The starting design is a 63-residue minibinder with two helices joined by a loop, and it sits mainly against surface loops of its target, ureidoglycolate hydrolase.

Target sequence: MAAQEQTVVELQAQLISPEAFEPFGQLIGPTHDGKEFDQEDAQLVLDKGTPRFYIMRLPKRGLCFSRITYHASVTQCLGGLNPGQPWYMVVAAPSGSVAAYPQQQQLVAFKVPHGVFLKMKEGTWHAGPLFDGAEQMDFYNLELSDTNVVDHNTHDYASANGVTYRVLDC

Starting binder: MTREEQIADLQVRLAGAKQALANIQALEAATPDGDGSSLNIKYDNAEEQNIIALRLKQLAELQ

In silico complex, binder last:
């Protein structure tokens, strides 16, 4: 039917850091080759299906989003492969259901550099990868073979709330 | 889940994906060319079409 007029809501991005990302997951950067496994490594949940690790090629989407998604059964990991190309991820802490979708005040927009990856907790809400500095970007993507089949829990702000979000660079 | 329950679940998911695509298309029609959200709408359109195709394939494999 006819779409309602959209309110554009701006979200100021912040540079990602381990401390700021902690409610949502882990920010993982390089370590020496001899470092022993510990809690600073990504703590992964991959045992609820067949792990799938691949390079995901995405077209430019811009810095707007109208939908947000969580995966209940995996700690999805994403890392950008394009040197010099930052990307953005908007997240909110797990809430357990689509009905409990994140309100504006619960959304945090992060600017993510090349050379790191994100591990999201089971249930972390996310919108992205968002970017506008290249026509396409490649991402390491770790999830399960059926994540998008059985574990795709989405809220649509545009249709339900008349809201489209725009991430502001930092 | 039984085969019948899997089919019923996929039919619900397919109907939801078709409704989501209709919502995206209505938003596209209401959005001026060159708007800052235009690429996001195109992305969501493509994603939803892929989901619909996946649900149809899953149903065909069970039937």

Helix 2 makes most of the contacts. Its Asn40 hydrogen-bonds to the target's Arg61 and Ser66, its Asp44, Glu47 and Glu48 form salt bridges with target Arg67, and its Arg55 meets target Val149. All structures and binding effects here are computed, not measured, and may be mistaken.

Each swap is made in the binder and judged against the baseline, the best design so far.

## Design 1

Problem: What follows from changing aspartate 44 to methionine in helix 2?

Solution: The design is a far poorer predicted binder, with no reliable pose. Asp44 pairs with the target's Arg61 and Arg67 and hydrogen-bonds to Ser66, roles that uncharged methionine probably cannot fill.

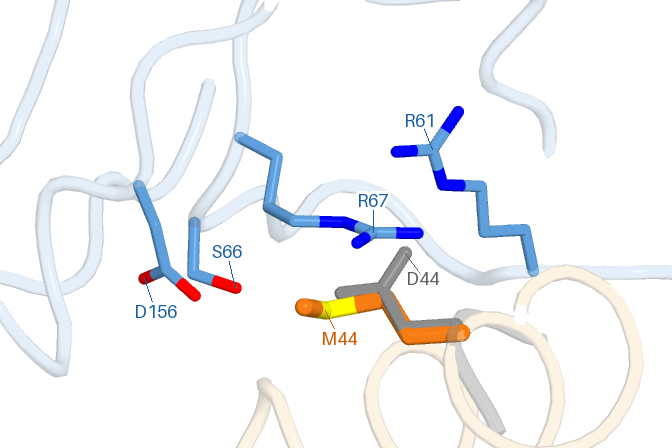
Aspartate 44 (gray) to methionine (orange), overlaid on the baseline pose, with target Arg61, Ser66, Arg67 and Asp156 in blue. These views use one predicted model apiece and draw its polar contacts as dashes; only those that persist from model to model count as bonds in the text.

## Design 2

Problem: How does glutamate 48 to glutamine, one turn along, fare?

Solution: It underperforms badly in silico and finds no dependable placement. Glutamine is similar in size but neutral, which suggests that the salt bridge to target Arg67 is what matters.

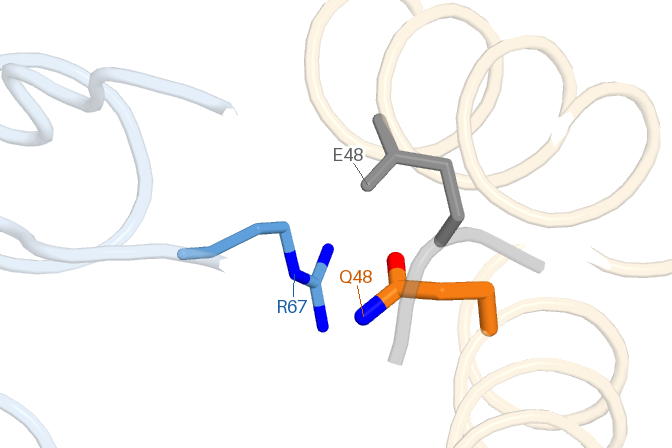
Glutamate 48 to glutamine, beside target Arg67.

## Design 3

Problem: What does glycine 36 to phenylalanine do in the loop?

Solution: The swap is predicted to be beneficial and enters the baseline. Glycine only grazes target Cys64, whereas the ring rests against Val8, Cys64, Thr164 and Arg166. This broader contact seems to outweigh the loss of binder Ser37's contact with Cys64.

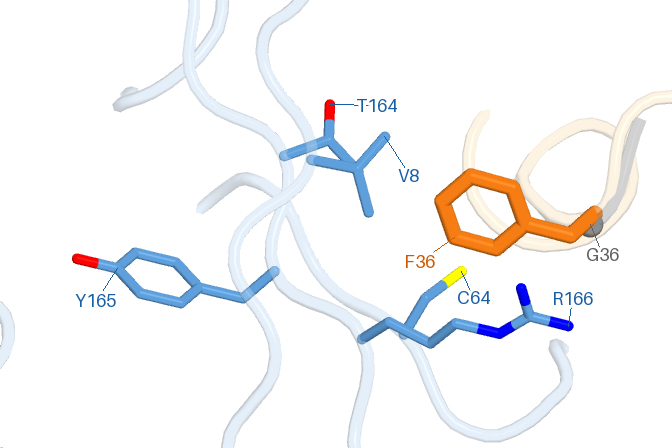
Glycine 36 to phenylalanine, with target Val8, Cys64, Thr164 and Arg166.

## Design 4

Problem: What is the effect of aspartate 44 to proline?

Solution: It is predicted to be strongly deleterious, leaving the pose uncertain. Proline cannot reproduce aspartate's bonds to target Ser66 and Arg67, and, lacking a backbone amide hydrogen, it may also distort helix 2.

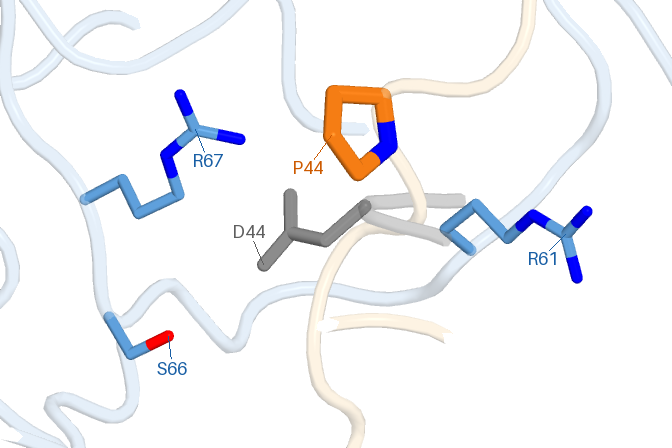
Aspartate 44 to proline, with target Arg61, Ser66 and Arg67.

## Design 5

Problem: How does phenylalanine 36 to isoleucine compare?

Solution: The two are about level in silico, so Phe36 stays. Isoleucine gives up the target's Val8 and Thr164 but keeps Cys64 and Arg166, while binder Ser37 returns to Cys64. An aromatic ring appears optional.

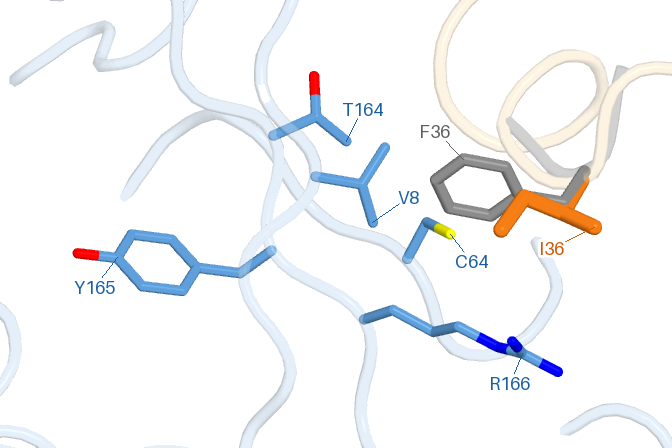
Phenylalanine 36 to isoleucine, with target Val8, Cys64, Thr164 and Arg166.

## Design 6

Problem: What comes of alanine 26 to tyrosine in helix 1?

Solution: A much poorer predicted binder results. Alanine lightly brushes the target's Met1 and Ala3; tyrosine lies against Met1, and the binder shifts. The bulky ring may not fit the original arrangement.

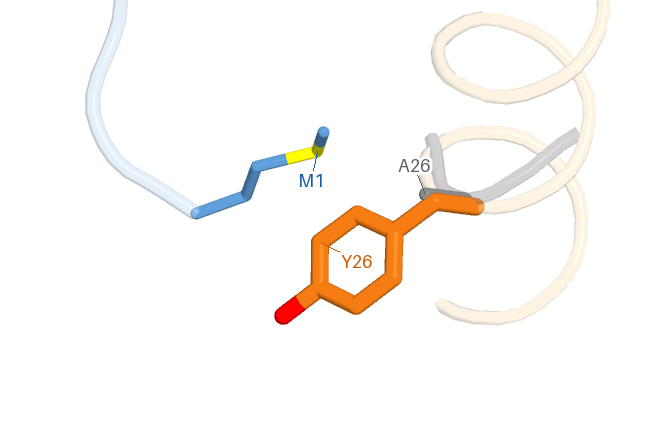
Alanine 26 to tyrosine near target Met1, with the old binder overlaid on the new pose.

## Design 7

Problem: What happens with leucine 39 to aspartate in helix 2?

Solution: The swap is predicted to be neutral and is not kept. Both side chains lie against target Lys60 and Arg61. Despite those positive neighbours, the acid forms no salt bridge.

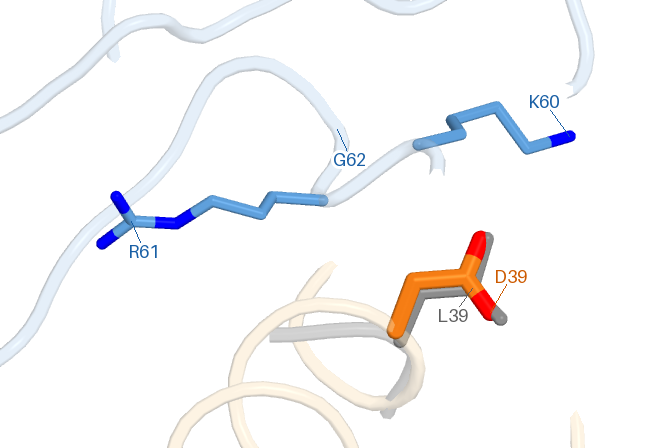
Leucine 39 to aspartate, with target Lys60, Arg61 and Gly62.

## Design 8

Problem: How does arginine 13 to alanine in helix 1 fare?

Solution: It greatly underperforms in silico, without a trustworthy pose. In the baseline, Arg13 hydrogen-bonds to the backbone of target Val149. Alanine's methyl group has neither the reach nor a donor, so helix 1 probably loses an anchor.

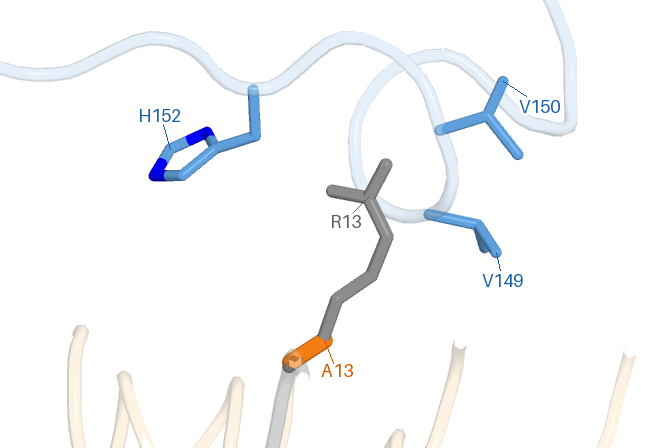
Arginine 13 to alanine, overlaid on the baseline pose, with target Val149, Val150 and His152.

## Design 9

Problem: What does alanine 17 to serine do in helix 1?

Solution: It gives a far better predicted binder, which becomes the baseline and retains Phe36. Neither residue touches the target steadily. Elsewhere, binder Ile51 gains contact with target His152, and binder Ala30 leaves target Ala3. These small changes do not readily explain so large a gain.

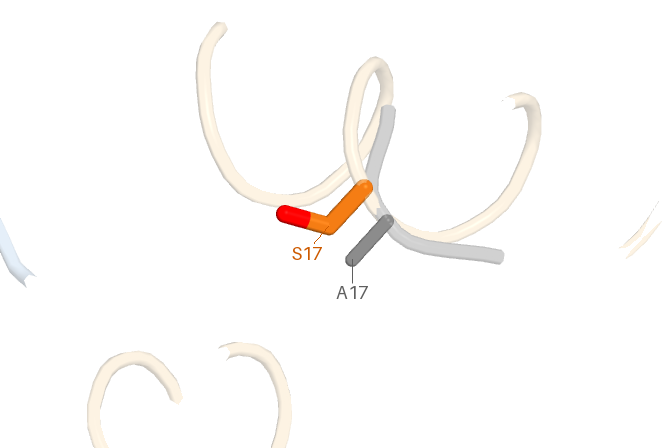
Alanine 17 to serine, with no target residue near enough to draw.

## Design 10

Problem: What follows from phenylalanine 36 to aspartate?

Solution: Predicted binding is about the same, and Phe36 remains. Aspartate trades the ring's packing for a salt bridge with target Arg166, which may compensate. Nearby contacts rearrange, with binder Ser37 regaining target Cys64 and binder Tyr43 losing target Pro59.

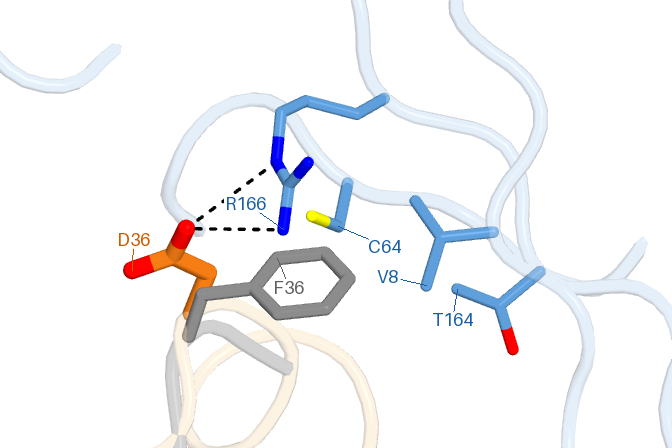
Phenylalanine 36 to aspartate, with target Val8, Cys64, Thr164 and Arg166.

## Design 11

Problem: How does aspartate 44 to tyrosine compare?

Solution: It is a poorer predicted binder. Tyrosine hydrogen-bonds to target Arg61 and the backbone of Ser66 and Arg67, but the salt bridges to Arg67 from binder positions 44 and 47 disappear. The new bonds may partly replace the charge, making this less costly than methionine or proline.

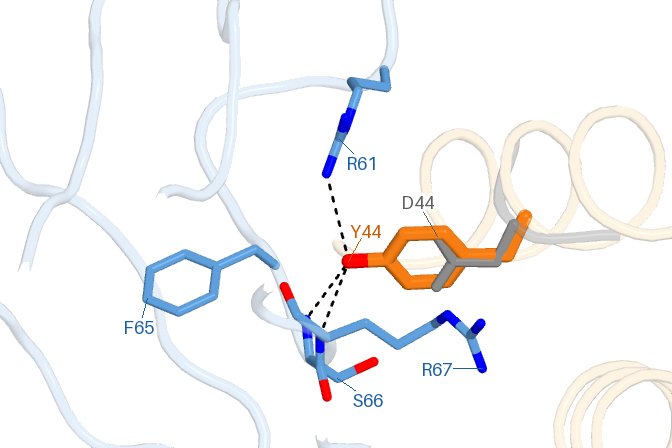
Aspartate 44 to tyrosine, with target Arg61, Phe65, Ser66 and Arg67.

## Design 12

Problem: What is the effect of arginine 13 to isoleucine?

Solution: The swap is predicted to be highly deleterious, and no convincing pose emerges. In this baseline, Arg13 rests on target Val150 and hydrogen-bonds to its backbone. Isoleucine, like alanine, cannot make that bond, and hydrophobic bulk is apparently no substitute.

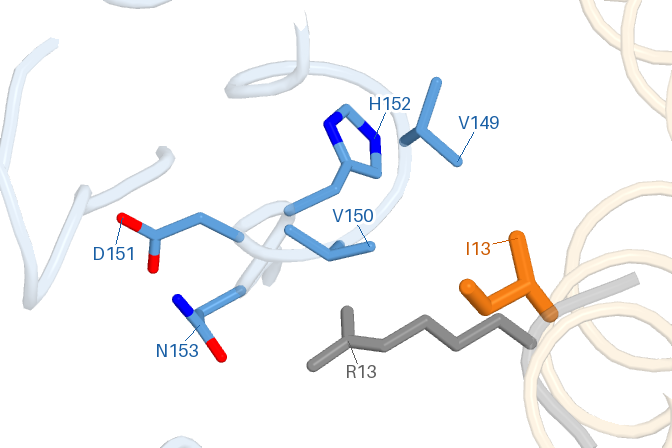
Arginine 13 to isoleucine, with target Val149 through Asn153.

## Design 13

Problem: What comes of leucine 54 to alanine in helix 2?

Solution: The design roughly ties in silico, leaving the baseline unchanged. Leucine only skims target Asn148 and Val149, and alanine still grazes Val149, so there is probably little packing to lose.

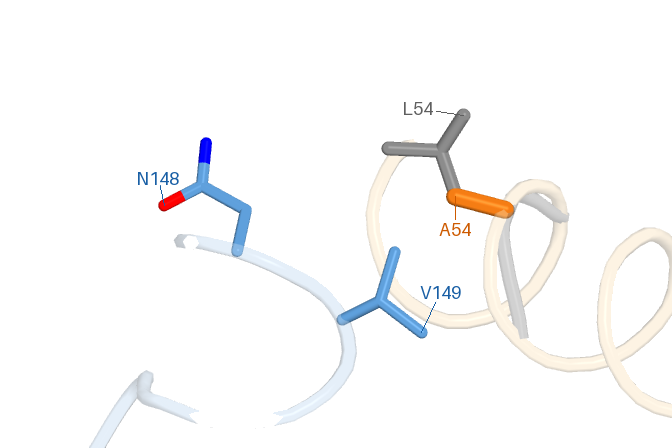
Leucine 54 to alanine, with target Asn148 and Val149.

## Design 14

Problem: What happens with alanine 30 to threonine in helix 1?

Solution: The predicted effect is neutral, and Ala30 stays. Alanine has no lasting target contact, and threonine just reaches target Gln4, seemingly too lightly to matter.

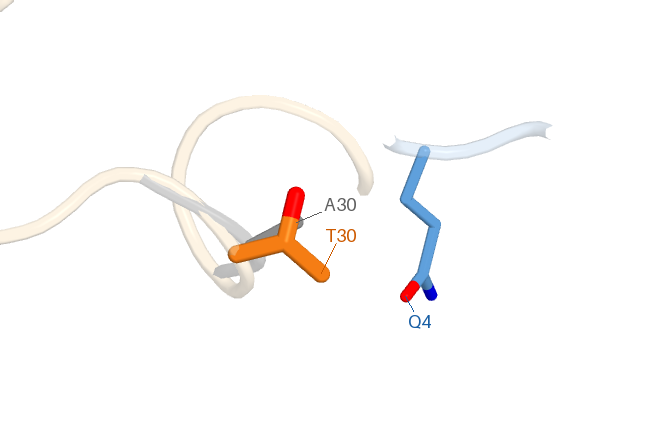
Alanine 30 to threonine, near target Gln4.

## Design 15

Problem: How does leucine 39 to isoleucine fare?

Solution: It is a comparable predicted binder and is not adopted. Isoleucine keeps leucine's contacts with target Lys60 and Arg61. Binder Asn40 loses its backbone pairing with Arg61, while binder Asp44 gains a salt bridge to that arginine, changes that may cancel.

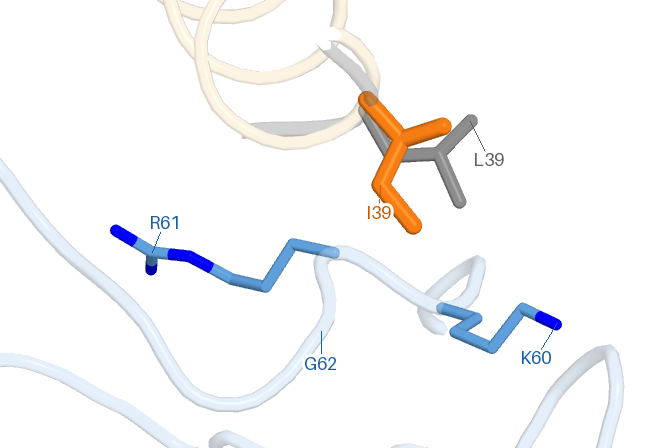
Leucine 39 to isoleucine, with target Lys60, Arg61 and Gly62.

## Design 16

Problem: What does phenylalanine 36 to valine do?

Solution: It is predicted to be neutral, so the baseline holds. Valine loses target Val8 and Thr164 but retains Cys64 and Arg166. Phenylalanine, isoleucine, aspartate and valine all reach Arg166 and allow less backbone freedom than glycine; either feature could explain their similar showing.

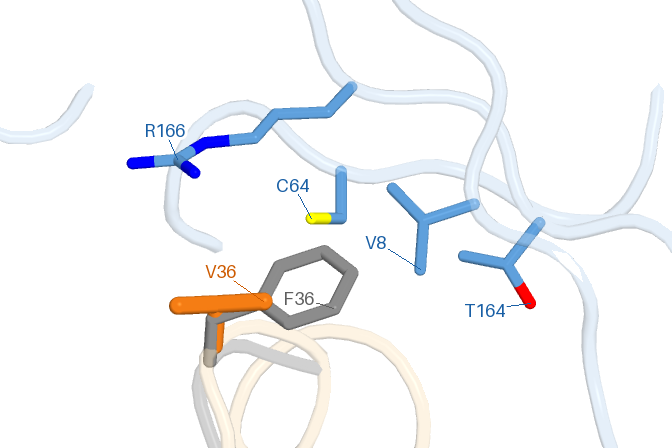
Phenylalanine 36 to valine, with target Val8, Cys64, Thr164 and Arg166.

## Design 17

Problem: What follows from arginine 55 to tryptophan in helix 2?

Solution: The design underperforms severely in silico. Arginine lies along target Val149 and hydrogen-bonds to its backbone, whereas tryptophan hardly meets it. The binder's Arg13 and Ile51 also lose target Val150 and His152, respectively, suggesting that Arg55 steadies this whole patch.

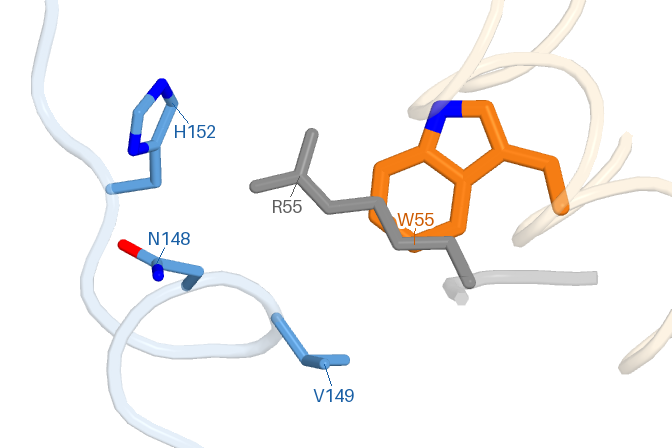
Arginine 55 to tryptophan, with target Asn148, Val149 and His152.

## Design 18

Problem: How does leucine 39 to serine compare?

Solution: Predicted binding scarcely changes, and Leu39 stays. The shorter serine loses target Lys60 but still touches Arg61. With acidic, branched and small polar residues all tolerated, this side chain probably contributes little.

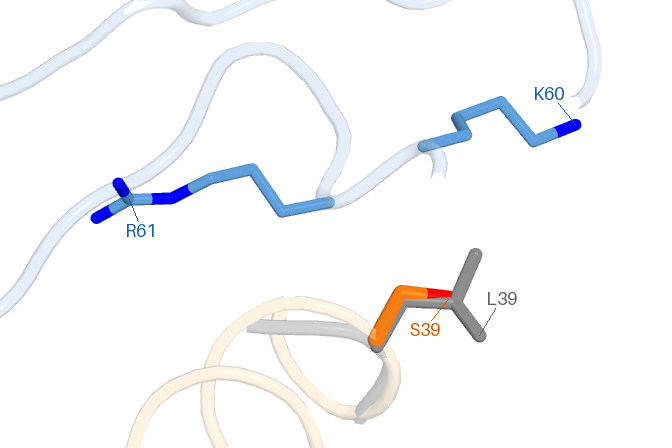
Leucine 39 to serine, with target Lys60 and Arg61.

## Design 19

Problem: What is the effect of tyrosine 43 to phenylalanine in helix 2?

Solution: This swap is predicted to be neutral and is not carried forward. Both rings sit against the target's Leu58, Pro59 and Arg61, so the hydroxyl appears dispensable.

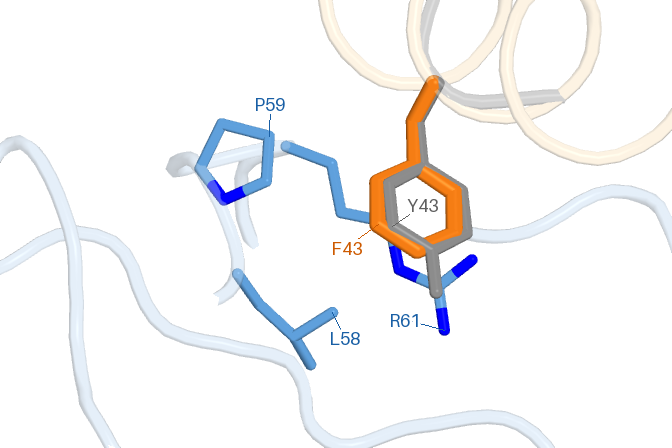
Tyrosine 43 to phenylalanine, with target Leu58, Pro59 and Arg61.

## What the predictions favor

The best overall is Design 9, a far better predicted binder than the start. It combines glycine 36 to phenylalanine with alanine 17 to serine.

Final binder: MTREEQIADLQVRLAGSKQALANIQALEAATPDGDFSSLNIKYDNAEEQNIIALRLKQLAELQ

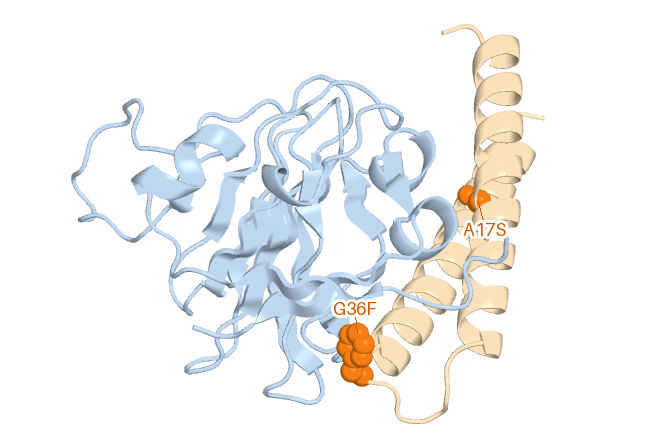
The final complex, with the target pale blue, the binder pale orange, and the changed side chains, Ser17 and Phe36, as orange spheres.

The predictions favor a binder with two polar anchors. One is an acidic cluster facing target Arg67, made of Asp44 and Glu48 along with the untested Glu47. The other is Arg13 and Arg55, whose long side chains donate hydrogen bonds to the target backbone at Val149 and Val150. Binder Asn40 also bonds to target Arg61 and Ser66, though no swap tests its importance.

Elsewhere on the binder, the predictions prefer serine to alanine at position 17, for reasons that remain unclear, and a side chain at 36 that reaches target Arg166, whether hydrophobic or acidic. Tyrosine and phenylalanine serve about equally at 43, and positions 30, 39 and 54 tolerate the swaps tried. The changes expected to weaken binding, and so to avoid, are removing the charge at 44 or 48, replacing either anchoring arginine with a hydrophobic residue, and placing a ring as bulky as tyrosine's at 26.